Client: The target is a YbjN domain-containing protein from Qipengyuania.

Target sequence: MTNFGTAILVAGASLALSGASAMAQGSETIGTFSRSDLEVALGANDTKWEAHPDNNSINVIFSNGFHANAALMACEDSDILENCYGTSILATFAPPENASPADIAEAVSAYNYRQNFGRAYVDPEGTLSVRIYIISDGGITRENYRRQIELWSMSLEKLYGYFDSAE

Starting minibinder: SYLDKLKKIKSKEERLKFLKEFLKLIADKFGISPIDFDKYNFSDLDFVSFAQGKLRKHLKKEHPDDKEAKELSKEALDMVAEIYFKSR

Computed backbone of the complex, before any changes:
């Protein structure tokens, strides 16, 4: 039943299909996010991440040292995190010890004025926060998804810099 | 390795102190001006992670072909992850 000609053809077809599939994944357009899509995007950004212990979000550390929580939103099936239309990533920060409320407000304003990939705010509990929300509606490539996460993570570096002019 | 030494430390505060000293060791080794770690309150992982990120960025820019810089940079990020994921 088995012969080398048949095995070679199957292996060749598998390698060609696998190679084409691998090269096309970054340019592949997706209309929803799954948990796997988020995990692949995080892995492609050279992050360290693990599942949150108490909910279905992901705790992330980016290669630049900042950490964040990533969650899928607007899911048709939130129990299995499939067919989700949003990705929310939140970083929280301890402001410098010598920062006044005015210094914090100025840094938030500077981030929101200067940066294009997220929004900064102080939440009702006083926590300094930066967030991005990415939608899949209308289609998004896997590479665009990865790239938005990367650019947002790089923008986090700028926030602390907006405190440096305090003296 | 330095990561293995950090893993033996029980206290989050002592782990953060160990990482701060490791970052100072890297800075000294590569002739990087003292980072003003006191400005960022190194008792908090967010500030230590920020300092680690600045150091890695400098090493990648100024020492892109240095194998030791690359390995020490990776070990620093691994320590941040160890503290973040194991000490939260």
């Amino acid at each position: 039943m088995t012969n080398f000609g048949t095995a070679i053809l199957v292996a060749g077809a598998s390698l060609a299909l696998s190679g084409a599939s691998a090269m096309a994944q970054g340019s592949e357009t997706i209309g929803t996010f799954s948990r796997s899509d988020l995990e692949v995007a995080l892995g492609a950004n050279d992050t360290k991440w693990e599942a949150h212990p108490d909910n279905n979000s992901i705790n992330v550390i980016f290669s630049n040292g900042f950490h964040a929580n990533a969650a899928l939103m607007a899911c048709e099936d939130s129990d299995i995190l499939e067919n989700c239309y949003g990705t929310s990533i939140l970083a929280t920060f301890a402001p410098p010890e010598n920062a006044s409320p005015a210094d914090i407000a100025e840094a938030v304003s500077a981030y929101n004025y200067r940066q294009n990939f997220g929004r900064a705010y102080v939440d009702p509990e006083g926590t300094l926060s930066v967030r991005i929300y990415i939608i899949s509606d209308g289609g998004i490539t896997r590479e665009n998804y990865r790239r938005q996460i990367e650019l947002w993570s790089m923008s986090l570096e700028k926030l602390y810099g907006y405190f440096d002019s305090a003296e | 390795s330095y990561l293995d030494k950090l893993k033996k430390i029980k206290s989050k505060e002592e782990r953060l102190k160990f990482l701060k000293e490791f970052l100072k060791l890297i800075a000294d080794k590569f002739g990087i001006s003292p980072i003003d770690f006191d400005k960022y309150n190194f008792s908090d992982l967010d500030f230590v992670s920020f300092a680690q990120g600045k150091l890695r960025k400098h090493l990648k820019k100024e020492h892109p072909d240095d194998k030791e810089a690359k390995e020490l940079s990776k070990e620093a990020l691994d320590m941040v992850a160890e503290i973040y994921f194991k000490s939260r």

Consultant: All structures and outcomes here are computed predictions, and real binding may differ.

Client: What does changing Phe47 to Val in the binder's third helix do? The starting design has no reliable pose to show what it touches.

Consultant: It is predicted to improve binding greatly, and this design becomes the parent. Val47 makes no consistent target contact, so the benefit may be indirect, perhaps through a smaller side chain letting the helix settle.

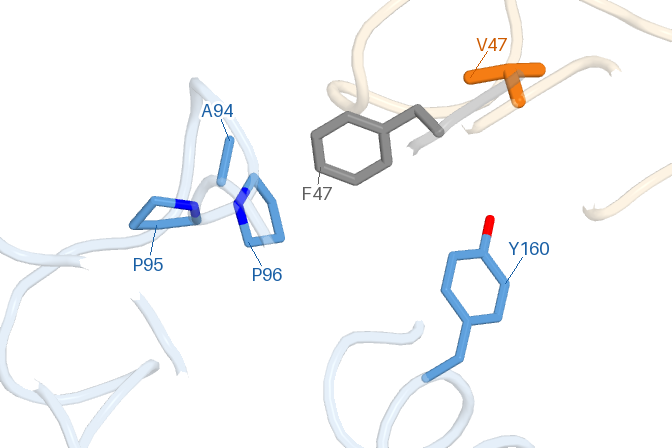
Binder Phe47 to Val, with the old side chain gray, the new one orange, and target Ala94, Pro95, Pro96 and Tyr160 blue. In every panel, a dashed line is a polar contact in that particular model; the text goes by what most predictions agree on, which may be fewer bonds.

Client: What about binder Arg56 to Glu with Asp78 to Thr? Arg56, in helix three, forms a salt bridge with target Asp46 and rests against target Ser63. Asp78, in helix four, pairs with target Lys48.

Consultant: The design ranks far lower, with no dependable pose. Both replacements remove a complementary charge, and Glu56 might repel target Asp46, but their effects cannot be separated.

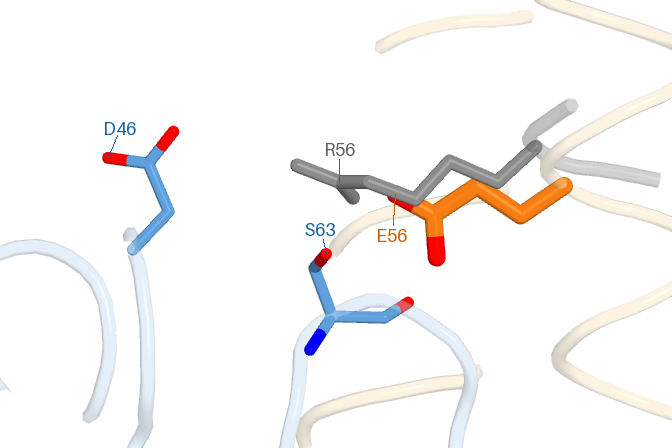
Binder Arg56 to Glu, beside target Asp46 and Ser63.

Client: And binder Arg56 to Met, with Ser1 to Asp? That terminal serine has no stable target contact.

Consultant: Predicted binding is strongly impaired, and the pose becomes uncertain. Methionine is long but cannot form a salt bridge, a plausible cause, though Asp1 may contribute.

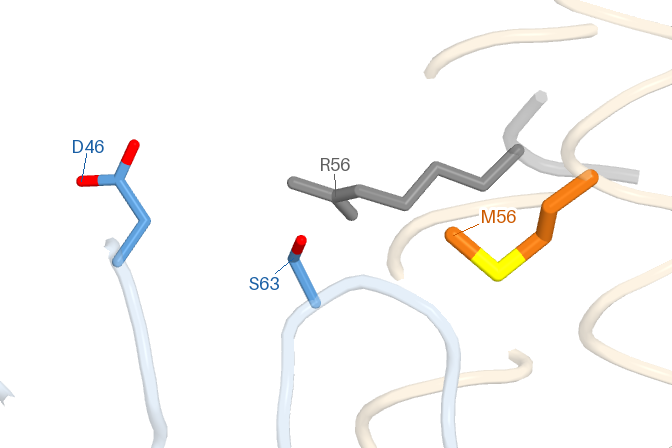
Binder Arg56 to Met, beside target Asp46 and Ser63.

Client: Binder Glu71 and Glu75, in helix four, make no consistent target contact. Suppose we change Glu71 to Lys and Glu75 to Asp?

Consultant: That ranks much lower and yields no reliable pose. The contacts do not explain it.

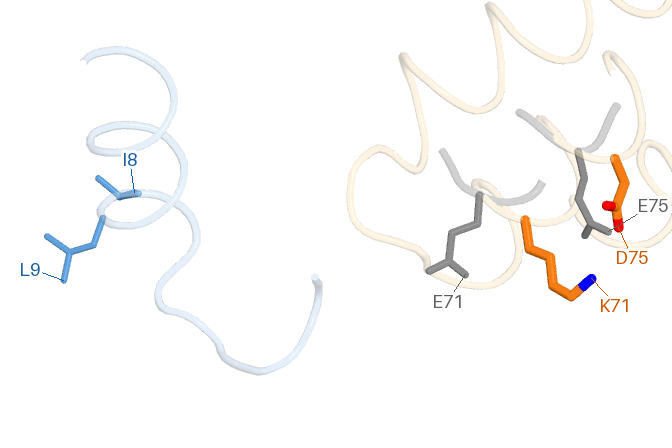
Binder Glu71 to Lys and Glu75 to Asp, with target Ile8 and Leu9.

Client: How does binder Gly53 to Ala fare? This helix-three glycine just grazes target Ser63 and Asn64.

Consultant: It is predicted to impair binding severely, leaving the pose unresolved. The helix may approach that target loop too closely to admit even a methyl group.

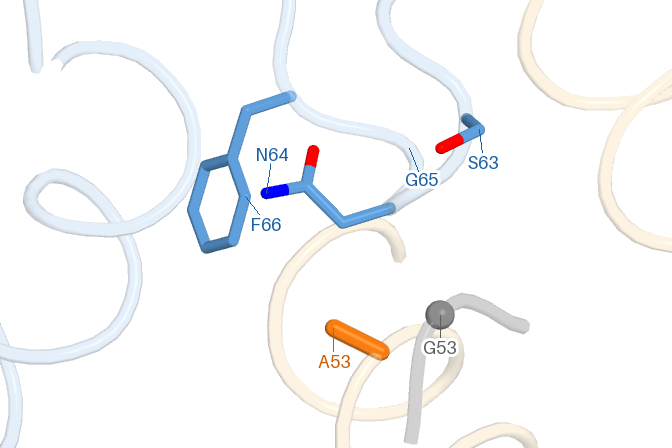
Binder Gly53 to Ala, near target Ser63, Asn64, Gly65 and Phe66.

Client: Binder Phe42 sits in a loop, against target Phe93 and Tyr160. What happens with Phe42 to Ile?

Consultant: The design ranks far lower and has no convincing placement. Isoleucine is hydrophobic too, so this aromatic patch probably needs the shape of a phenyl ring.

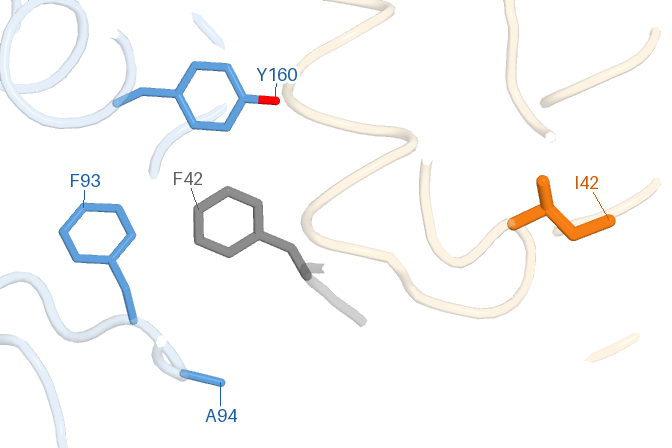
Binder Phe42 to Ile, overlaid on the parent's pose, with target Phe93, Ala94 and Tyr160.

Client: What about binder Gly53 to Gln with Arg56 to Tyr, where the parent meets target Asp46, Ser63 and Asn64?

Consultant: Together they are predicted to impair binding greatly, and no clear pose emerges. Glutamine may crowd the spot where alanine fared poorly, while tyrosine gives up the charge pairing.

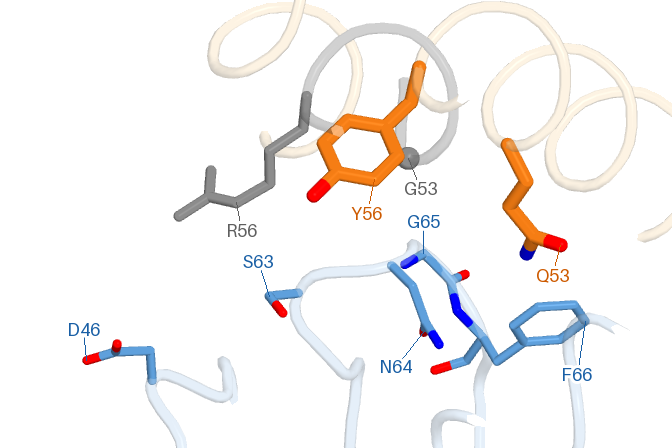
Binder Gly53 to Gln and Arg56 to Tyr, with target Asp46 and Ser63 through Phe66.

Client: Binder Asn41, in a loop, lies against target Pro96 and Glu97, while Tyr84, in helix four, touches target Ile61 and His67. How about Asn41 to Asp with Tyr84 to Phe?

Consultant: It ranks far below the parent, without a trustworthy pose. Asp41 could repel target Glu97, or the tyrosine hydroxyl could matter.

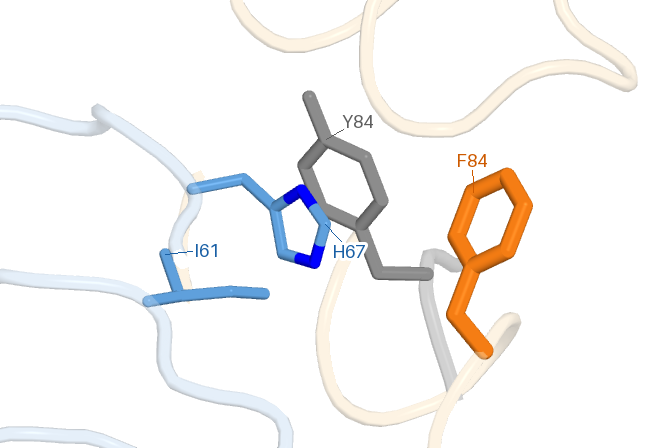
Binder Tyr84 to Phe, beside target Ile61 and His67.

Client: And binder Asn41 to Asp with Gln52 to Leu? Gln52, in helix three, brushes target Ser63, Asn64 and Gly65.

Consultant: Predicted binding is heavily impaired, with no settled pose. Asp41 is again a suspect, but leucine may also be ill suited to that polar target loop.

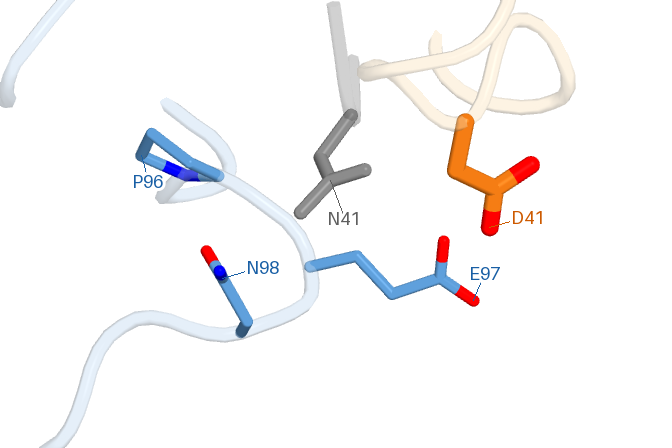
Binder Asn41 to Asp, near target Pro96, Glu97 and Asn98.

Client: What does binder Glu75 to Asp do alone, at that position without stable target contacts?

Consultant: It ranks far lower and loses the pose, so it could account for the earlier result with Lys71. Contacts offer no explanation, although aspartate generally supports helices less well than glutamate.

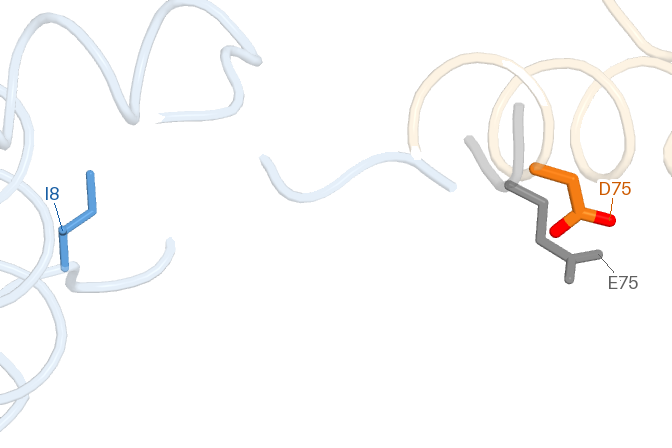
Binder Glu75 to Asp, with target Ile8.

Client: Binder Phe50, in helix three, nestles against target Phe66 and Tyr160. What about Phe50 to Tyr?

Consultant: The replacement is predicted to impair binding sharply, leaving no reliable pose. The added hydroxyl may lack room or a hydrogen-bond partner in this aromatic site.

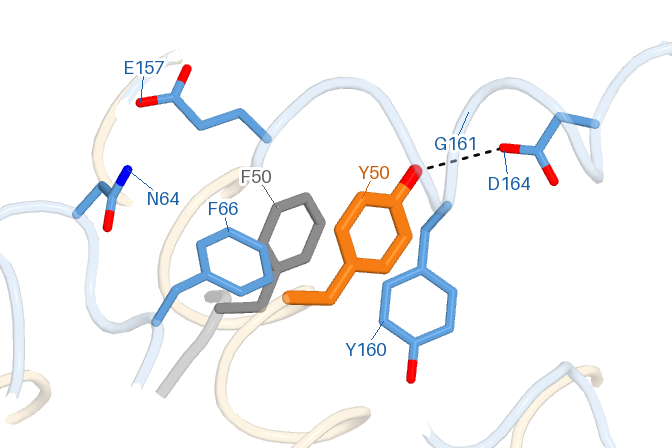
Binder Phe50 to Tyr, with target residues including Phe66, Glu157, Tyr160 and Asp164.

Client: Consider binder Phe42 to Tyr with Phe85 to Val. Phe42 meets target Phe93 and Tyr160; Phe85, in helix four, covers target strand residues Lys48, Trp49, Glu50, Asn59 and Ile61.

Consultant: This design ranks much lower, its placement uncertain. Valine probably cannot cover that broad surface, and Tyr42 adds a polar group to a hydrophobic contact. Either could be responsible.

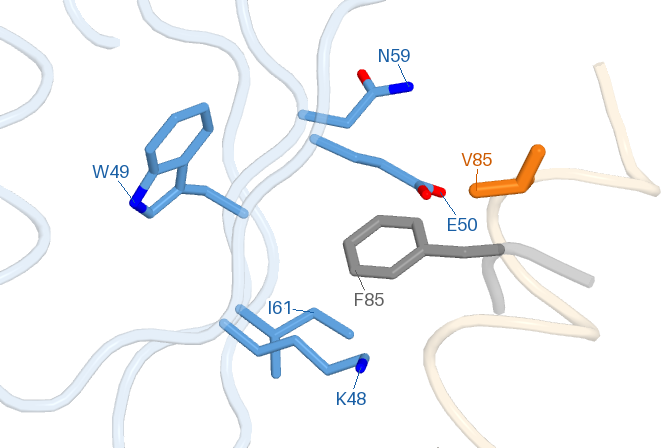
Binder Phe85 to Val, with target Lys48, Trp49, Glu50, Asn59 and Ile61.

Client: What about binder Tyr84 to Phe with Phe85 to Ile, the neighbors that share target Ile61?

Consultant: A large impairment in binding is predicted, again without a dependable pose. Isoleucine, like valine, lacks the flat ring that seems to suit these strands, though Phe84 may share the blame.

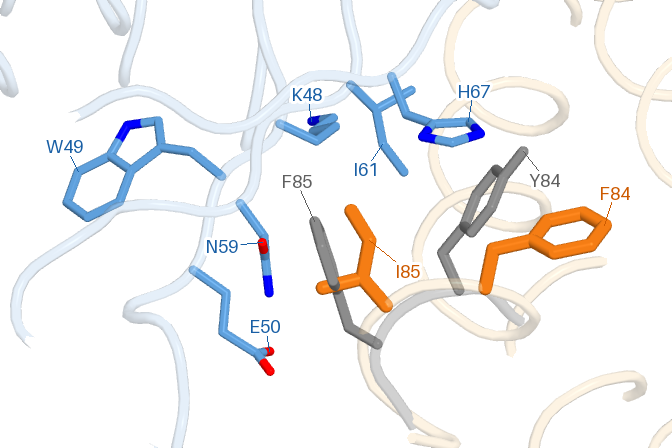
Binder Tyr84 to Phe and Phe85 to Ile, overlaid on the parent's pose, with target residues including Lys48, Ile61 and His67.

Client: How about binder Asn41 to Ser with Arg88 to Pro? Asn41 touches target Pro96 and Glu97, and the terminal Arg88 forms a salt bridge with target Glu50.

Consultant: The design ranks higher and becomes the parent. Ser41 keeps the contact with target Pro96, while Pro88 has no lasting target contact, so that salt bridge appears dispensable. A small, neutral residue may suit position 41, but neither replacement can be credited alone.

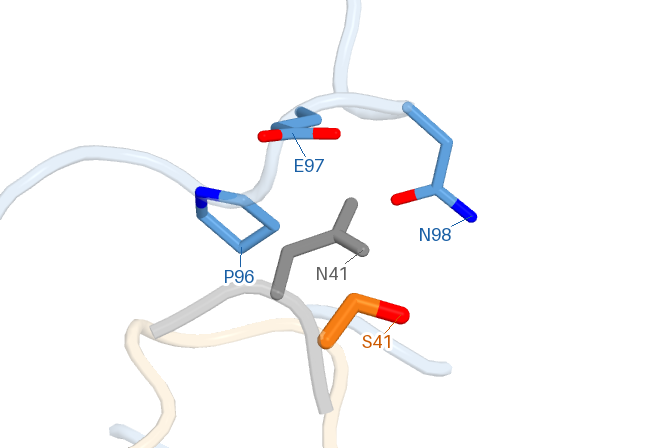
Binder Asn41 to Ser, near target Pro96, Glu97 and Asn98.

Client: Binder Ser49, in helix three, touches target Gly65 and hydrogen-bonds to its backbone. Leu77, in helix four, contacts target Lys48 and Ser63. What follows from Ser49 to Ala with Leu77 to Phe?

Consultant: They are predicted to improve binding, and both pass into the new parent. Ala49 still rests on target Gly65, without the hydrogen bond. Phe77 extends the contact to target Thr47, Ile61 and Phe62, and binder Lys74 no longer sits close to the like-charged target Lys48. Broader packing, eased repulsion and alanine's preference for helices could all contribute.

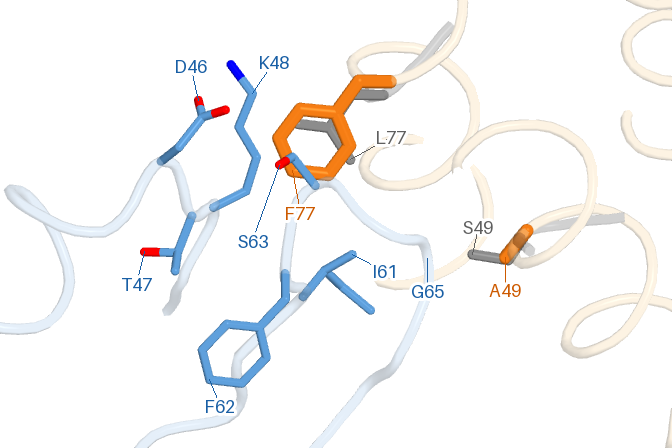
Binder Leu77 to Phe and Ser49 to Ala, with target residues including Thr47, Lys48, Ile61, Phe62, Ser63 and Gly65.

Client: What about binder Asp46 to Asn with Ala49 to Ser? In helix three, Asp46 hydrogen-bonds to target His67, and Ala49 touches target Gly65.

Consultant: That ranks far lower. Asn46 keeps the hydrogen bond, adds another to the target Thr92 backbone, and lies against target His67 and Phe93. Ser49 still touches target Gly65, and binder Lys39 gains a salt bridge with target Glu167. However, binder Phe42 loses target Phe93, and that aromatic contact may outweigh the additions.

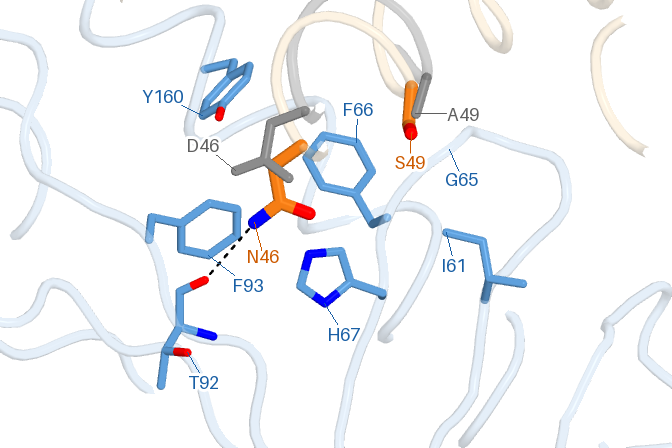
Binder Asp46 to Asn and Ala49 to Ser, with target residues including Gly65, His67, Thr92 and Phe93.

Client: And binder Ser41 to Asn with Ala49 to Ser, where the parent touches target Pro96 and Gly65?

Consultant: The pair is predicted to impair binding, so the parent stays. Ser49 regains its hydrogen bond to the target Gly65 backbone, but Asn41 only skims target Glu97, and binder Phe42 again loses target Phe93. The lost packing may matter more than the restored bond.

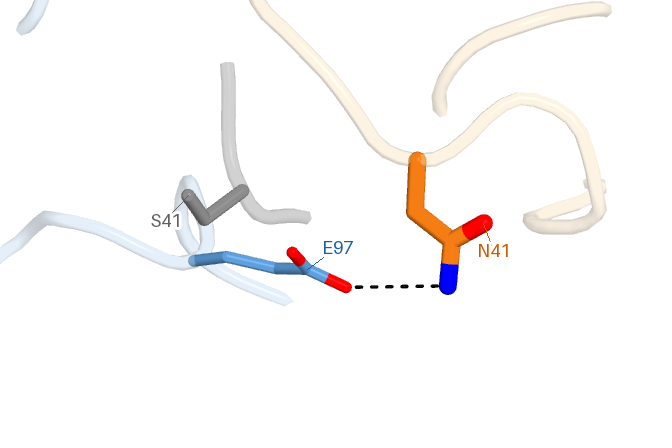
Binder Ser41 to Asn, with the parent overlaid on the new pose, near target Glu97.

Client: Which design is best overall?

Consultant: The one carrying Phe47 to Val, Asn41 to Ser, Arg88 to Pro, Ser49 to Ala and Leu77 to Phe. It ranks far higher than the start, with a confidently predicted interface.

Final sequence: SYLDKLKKIKSKEERLKFLKEFLKLIADKFGISPIDFDKYSFSDLDVVAFAQGKLRKHLKKEHPDDKEAKELSKEAFDMVAEIYFKSP

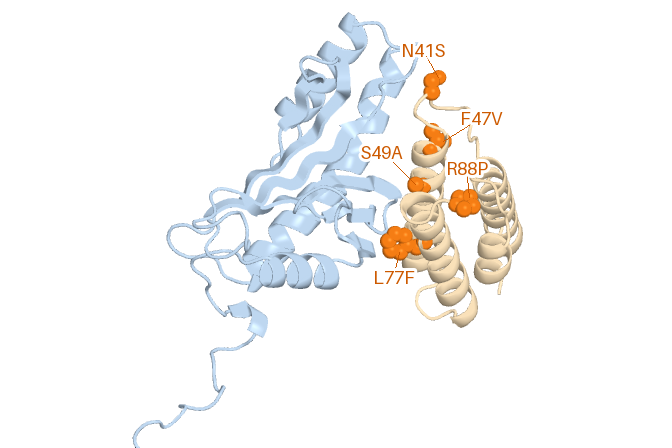
The whole final complex, with the target pale blue, the binder pale orange, and side chains that differ from the start as orange spheres.

Client: What does this target want from a binder?

Consultant: The predictions favor aromatic packing on two surfaces. Binder Phe42 and Phe50, joined by Tyr40, meet the patch around target Phe66, Phe93 and Tyr160. Binder Phe77, Tyr84 and Phe85 cover the strands around target Lys48 and Ile61.

Around these, the modelled interface pairs binder Arg56 with target Asp46, binder Asp78 with target Lys48, binder Lys57 with target Glu157, and binder Lys86 with target Glu50. Binder Asp46 hydrogen-bonds to target His67, and binder Gln52 to the target Ser63 backbone. Small binder residues are favored at Ser41, Ala49 and Gly53, along with Val47 over phenylalanine.

On the binder, the predictions argue most directly against enlarging Gly53, isoleucine at 42, tyrosine at 50 and aspartate at 75. Removing Arg56, shrinking Phe85 or placing aspartate at 41 also looks unfavorable, though each occurs only alongside another replacement.